Student: The target is a STAS/SEC14 domain-containing protein from Bacteroidota, possibly a single domain of it: METIEVGKHCKITVIDHVPCIKIKWFGFPPSEEFKKGCNTALDLLVKYSFTKILTDNREAKVFAVEDQKWLNNEWLPKAQALGYRGSATLLPDDPFITFAIKNITAKRDPKMFATKFFTDEKEALRWLKQI

The starting design is an 81-residue minibinder: NKEELKEKMKEIIKEEVAKFPELPKEVKKKVVKHPEKFVKSIIKEDYSPEMQKKILKTFRENLKWYLEYVAEKLKKKEEKQ

Modelled complex:
Amino acid sequence: METIEVGKHCKITVIDHVPCIKIKWFGFPPSEEFKKGCNTALDLLVKYSFTKILTDNREAKVFAVEDQKWLNNEWLPKAQALGYRGSATLLPDDPFITFAIKNITAKRDPKMFATKFFTDEKEALRWLKQI
Amino acid sequence: NKEELKEKMKEIIKEEVAKFPELPKEVKKKVVKHPEKFVKSIIKEDYSPEMQKKILKTFRENLKWYLEYVAEKLKKKEEKQ
Repeated sequence: METIEVGKHCKITVIDHVPCIKIKWFGFPPSEEFKKGCNTALDLLVKYSFTKILTDNREAKVFAVEDQKWLNNEWLPKAQALGYRGSATLLPDDPFITFAIKNITAKRDPKMFATKFFTDEKEALRWLKQI
Repeated sequence: NKEELKEKMKEIIKEEVAKFPELPKEVKKKVVKHPEKFVKSIIKEDYSPEMQKKILKTFRENLKWYLEYVAEKLKKKEEKQ
């Protein structure tokens, strides 16, 4: 299982059996690490011809508003054009952080992109495999 | 530097909670538990002045949405009684 670290706030894993790219976020990534992590995940998605990403936010705390805008307005349309069509997100236990993460998705049109939230990784992987 | 960020985040909590005068004092005390826990967690690391600005901006926006959600939820609970 291939794993790549992008600074101290991002770990990317290739999961062959779903298949999907897993991105795990820690704490508060600086914008450079956030963009590099997202772009590395997209490069791997293209390299392996995958269409699905599991985002693990269980240890994430915050993502800058400007990075959320970049993700939704620039990265996501590019990723969709390159074959990205399914997203599962693992939520932390903290209600405040969980609500903040869900708000990132609410700022974009969810009907254009399949997105679902989970607290359990096995359930998220099972769902990603079905879609 | 950590103390300045902490105090600014605490002030944001006071400012945003003050926008909901209809909420009882005991409800306000419970609602701020998670934002206050977030403050304690985030200040464990050091951040550049630029990163601190981003933390403050994002925290205020997240807190606004969180408080609106809680206030709406309490309003619906009262309507059922």

Where do they meet?

Tutor: The binder's second and third helices cover a largely hydrophobic site: the target's helical Phe96, Ile97 and Phe99, the stretch from Lys61 to Glu66, and Phe28, Pro30 and Ser31. All structures here are predicted, and every verdict on binding is computed from them, not measured. Each candidate is compared with the reference, the best design so far.

Student: The binder's Pro35, in helix 2, rests against the target's Phe96. Does P35M do anything to predicted binding?

Tutor: Not really, it's neutral, so the reference stays. Met35 also touches Phe96. The binder's His34 gains contact with Phe96 and a hydrogen bond to the target's Asp94, while its Leu63 leaves Phe96 and its Ser41 loses a backbone hydrogen bond to Lys61. These changes may cancel.

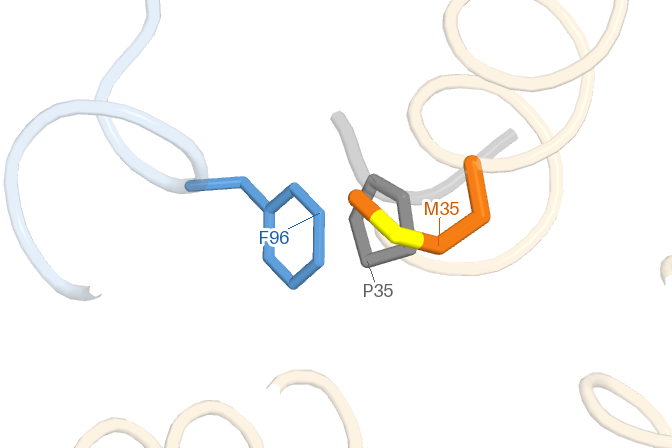
P35M beside Phe96, with the old side chain gray, the new one orange and target residues blue. Each close-up shows one of several predicted models, with close polar atoms joined by dashes; the text goes by what most predictions agree on, which may be fewer bonds.

Student: The binder's Phe38, in helix 2, touches Lys61, Val62, Phe96 and Ile97. Its Lys54, in helix 3, hydrogen-bonds to Ser31 and touches Ala64. Is F38I+K54R predicted to be an improvement?

Tutor: No, a large step backward. The binder can no longer be placed reliably. Isoleucine may be too small to fill the ring's space, but either replacement could be responsible.

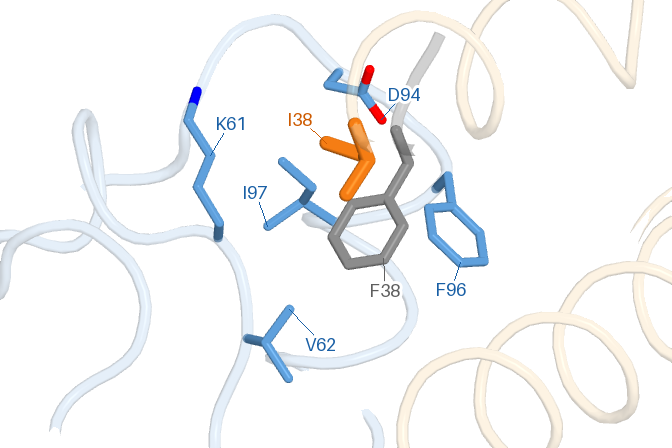
F38I with the target's Lys61, Val62, Phe96 and Ile97.

Student: The binder's Tyr66, in helix 3, lies against Phe96 and Phe99. Should K54R+Y66N, which also alters that Ser31 partner, be considered a downgrade?

Tutor: Yes, a severe predicted downgrade, again with no dependable binding geometry. Asparagine gives up an aromatic surface, though the bulkier arginine, shared with the previous candidate, is also suspect. Their effects can't be separated here.

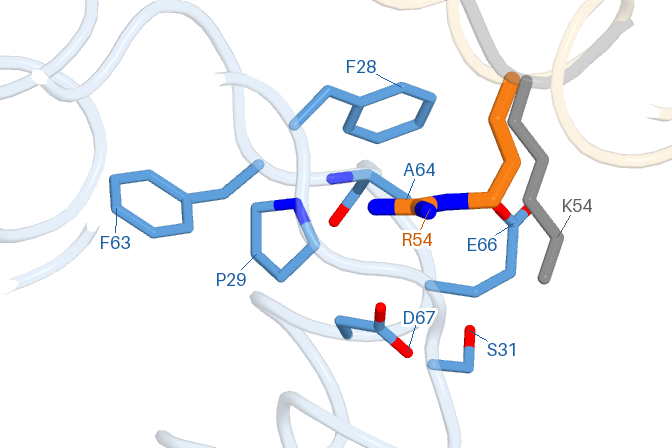
K54R, laid onto the earlier design's pose, near the target's Ser31, Ala64 and Glu66.

Student: The binder's Leu63, in helix 3, also meets Phe96. Does L63E change predicted binding?

Tutor: Yes, it weakens it greatly. Glu63 only grazes Phe96. Since P35M loses this contact harmlessly, the likelier problem is a charge in hydrophobic surroundings, which might also disturb the binder's own packing.

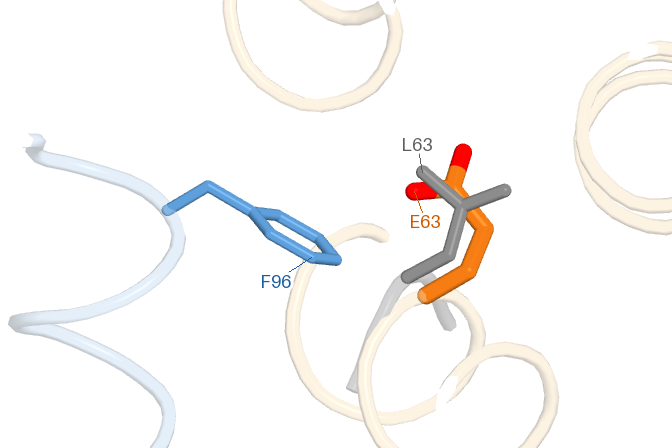
L63E beside the target's Phe96.

Student: In binder helix 3, Met51 touches Phe28 and Pro30, and Ile55 touches Phe28. Is M51D+I55L expected to improve on the reference?

Tutor: Yes, by a large margin, and it becomes the reference. Asp51 scarcely reaches Phe28 and Pro30, while Leu55 keeps the Phe28 contact. The binder's Thr58 gains Ala64, and Ser41 trades its backbone hydrogen bond to Lys61 for side-by-side contact. Perhaps the helix seats better, since leucine suits helices and aspartate suits their first turn, but neither replacement can take the credit alone.

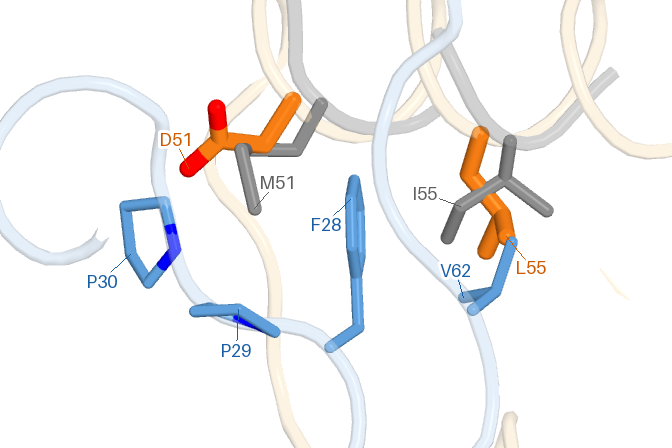
M51D+I55L with the target's Phe28, Pro29, Pro30 and Val62.

Student: This reference still has Pro35 against Phe96. Would P35M be a downgrade here?

Tutor: No, a predicted upgrade, so it is carried forward with M51D+I55L. Met35 touches Phe96, His34 gains its hydrogen bond to Asp94, and Asp51 settles against Pro30, although Leu63 leaves Phe96 and Ser41 loses some contact with Lys61. Flexible methionine may let helix 2 fit more closely. The same replacement is neutral in the starting design, so its value seems to depend on the rest of the binder.

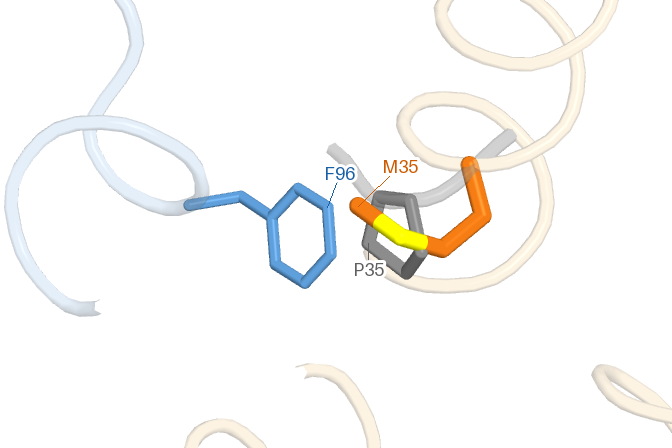
P35M next to the target's Phe96.

Student: The binder's Lys57, in helix 3, forms a salt bridge with Glu66. Does K57Y affect predicted binding?

Tutor: Not really, and it isn't kept. Tyr57 leans on Val65, and the binder's Lys54 takes over the salt bridge with Glu66, which probably compensates.

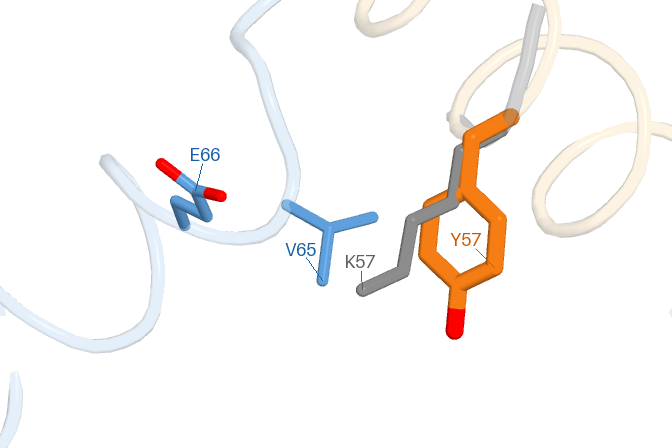
K57Y with the target's Val65 and Glu66.

Student: Asp51 now touches Pro30, and Lys54 still meets Ser31 and Ala64. Is D51Y+K54Y a predicted improvement?

Tutor: No, it falls far behind. Tyr51 spreads across Phe28, Pro29 and Pro30 and hydrogen-bonds to the backbone of Pro29 and Ser31. But Tyr54 gives up the lysine's contacts and merely brushes Phe28 and Glu66, while Leu55 loses a contact it has with Val62 in the reference. Two large rings may crowd this edge; added contacts don't guarantee a better design.

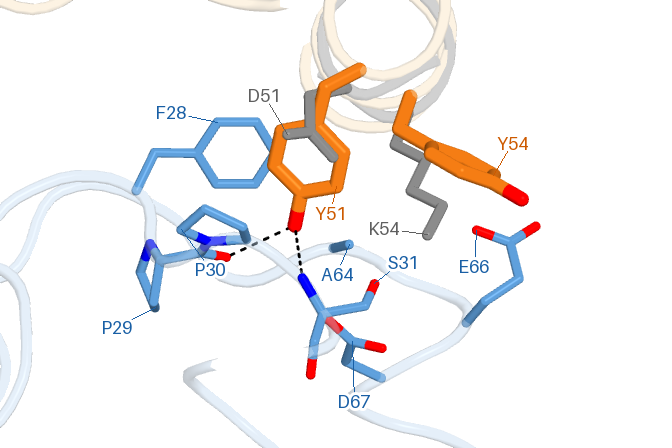
D51Y+K54Y near the target's Phe28, Pro29, Pro30, Ser31 and Ala64.

Student: The binder's Phe59, in helix 3, touches Phe96, and Tyr66 touches both Phe96 and Phe99. Is F59D+Y66N a downgrade?

Tutor: Yes, a large one in the predictions. Asp59 makes no consistent contact with the target, though Asn66 still reaches both rings. His34 loses its packing against Asp94 and Pro95, and Ser41 its hydrogen bond to Lys61. Swapping two aromatics for small polar groups probably undermines the hydrophobic center.

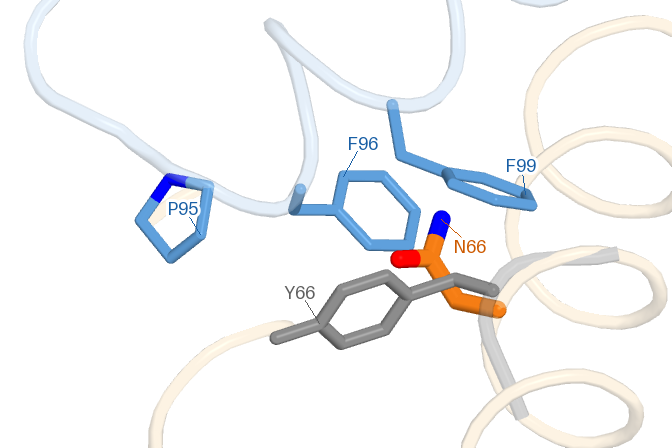
Y66N with the target's Pro95, Phe96 and Phe99.

Student: His34, in binder helix 2, hydrogen-bonds to Asp94 and touches Pro95 and Phe96. Does H34W+Y66F, which also changes the ring facing Phe96 and Phe99, alter predicted binding?

Tutor: Yes, it weakens it. Trp34 touches only Pro95, while Phe66 keeps both aromatic partners. Asp51 also leaves Pro30, and Leu55 leaves Val62. The lost Asp94 bond is a plausible cause, but the missing tyrosine hydroxyl could matter too.

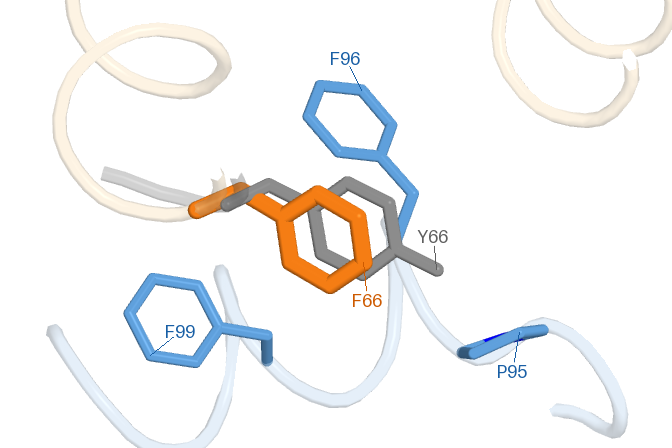
Y66F with the target's Pro95, Phe96 and Phe99.

Student: The binder's Ser41, in helix 2, hydrogen-bonds to Lys61. Is S41D predicted to improve on the reference?

Tutor: No, they are roughly equal. Asp41 forms a salt bridge with Lys61. The cost of pulling charges away from water may offset their attraction.

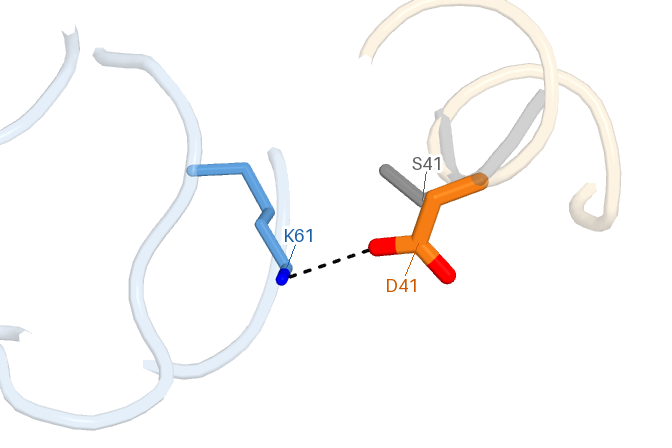
S41D beside the target's Lys61.

Student: Phe38 currently touches Lys61, Phe96 and Ile97. Should F38Y count as a downgrade?

Tutor: No, it is predicted to be a lateral move. Tyr38 keeps those partners and adds a hydrogen bond to the Lys61 backbone, while Leu55 loses Val62. The ring seems to do the work, with the hydroxyl merely tolerated.

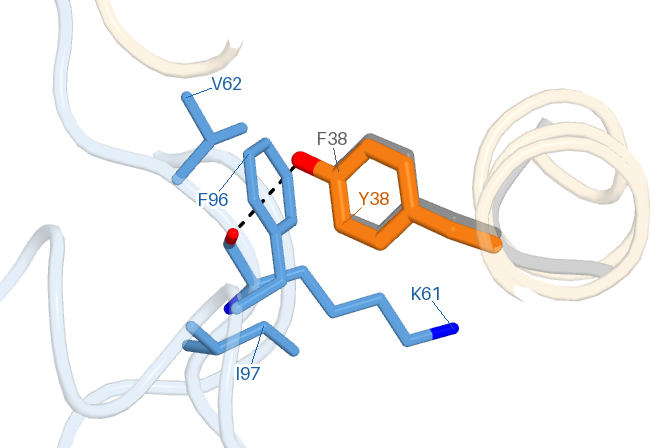
F38Y among the target's Lys61, Val62, Phe96 and Ile97.

Student: The reference still has Tyr66 against Phe96 and Phe99. Does Y66L do anything to predicted binding?

Tutor: Yes, it weakens it. Leu66 reaches Phe99 but not Phe96. His34 loses packing against Asp94 and Leu55 leaves Val62, although Ser41 regains a backbone hydrogen bond to Lys61. Hydrophobicity alone appears insufficient, perhaps because leucine lacks tyrosine's broad, flat face.

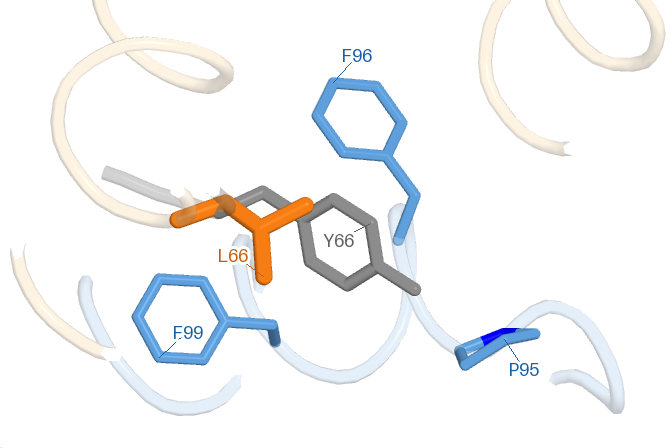
Y66L with the target's Pro95, Phe96 and Phe99.

Student: With Asp51 against Pro30 and Lys57 paired with Glu66, is D51N+K57Y an improvement?

Tutor: No, they come out about level in the predictions. Asn51 keeps Pro30, Tyr57 again meets Val65, and Lys54 again pairs with Glu66. Since K57Y alone is neutral, position 51 apparently doesn't need a negative charge.

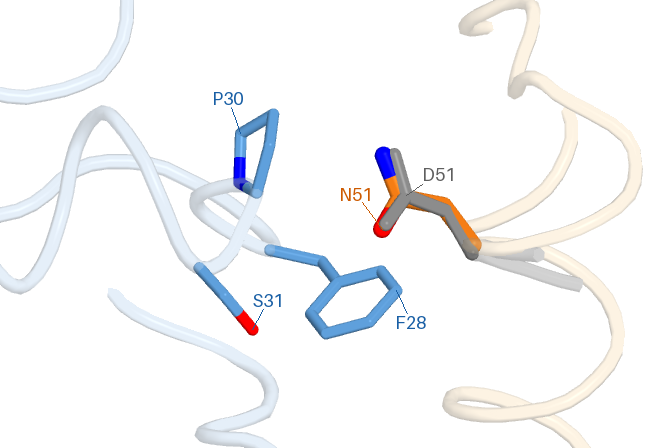
D51N near the target's Phe28, Pro30 and Ser31.

Student: Lys54 hydrogen-bonds to Ser31 and touches Ala64. Is K54A a downgrade?

Tutor: No, essentially a predicted tie, so the reference stays. Ala54 makes only glancing contact with Phe28 and Ala64, suggesting that the Ser31 bond is dispensable. If arginine and tyrosine here contribute to their candidates' losses, bulk is a likelier reason than the missing lysine.

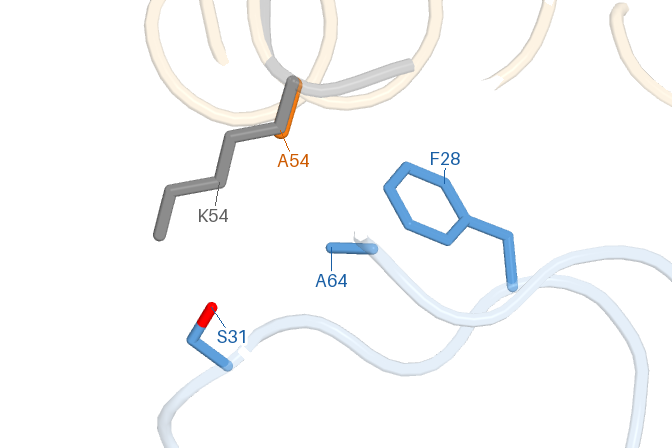
K54A near the target's Phe28, Ser31 and Ala64.

Student: Tyr66 spans Phe96 and Phe99. Does Y66N on its own change predicted binding?

Tutor: Yes, it weakens it. Asn66 keeps Phe96 but loses Phe99, and Leu55 leaves Val62. As with leucine, a smaller side chain probably covers the two rings less well. The drop is milder than with F59D+Y66N, suggesting that F59D does harm of its own.

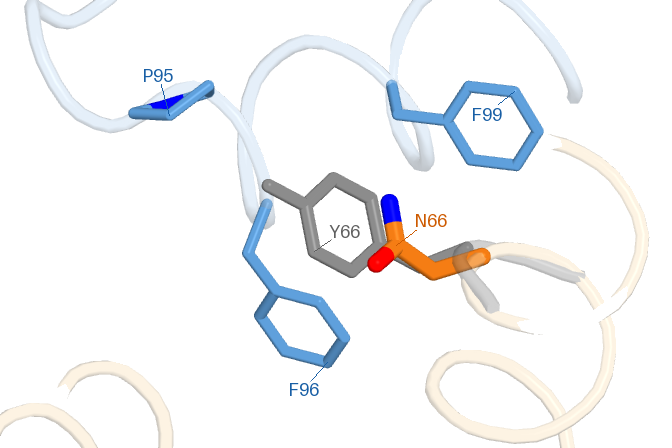
Y66N beside the target's Pro95, Phe96 and Phe99.

Student: Which design is best overall?

Tutor: The one carrying P35M+M51D+I55L, which has a confidently modelled interface and is predicted to be far better than the start: NKEELKEKMKEIIKEEVAKFPELPKEVKKKVVKHMEKFVKSIIKEDYSPEDQKKLLKTFRENLKWYLEYVAEKLKKKEEKQ

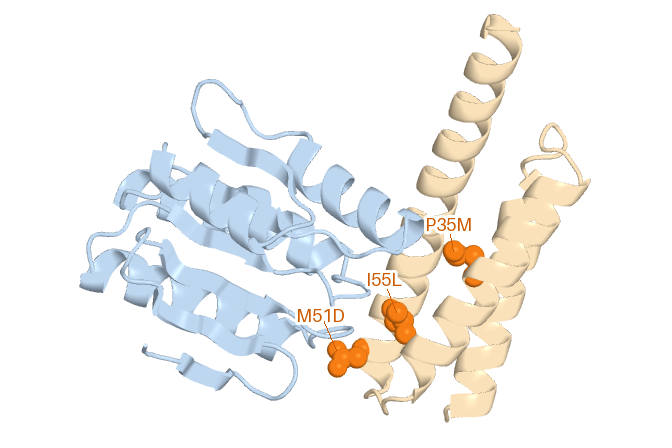
The whole final complex, with the target pale blue, the binder pale orange and side chains that differ from the start as orange spheres.

Student: What does this target want from a binder?

Tutor: The predictions favor hydrophobic and aromatic cover for the target's Phe96 and Phe99. On the binder, that means tyrosine at 66, phenylalanine or tyrosine at 38, and probably phenylalanine at 59, although that position is changed only in a pair. Methionine at 35 helps once M51D+I55L is present, and the neighboring His34 offers a hydrogen bond to the target's Asp94.

Toward the target's Phe28 and Pro30, they favor a small polar residue at binder position 51, aspartate or asparagine, together with leucine at 55. The polar contacts from binder positions 41, 54 and 57 look negotiable, and a new salt bridge to the target's Lys61 brings no predicted gain.

They disfavor glutamate at 63 and leucine or asparagine at 66. With less certainty, because these appear only in pairs, they also argue against isoleucine at 38, aspartate at 59, tryptophan at 34, and bulky arginine or tyrosine at 54.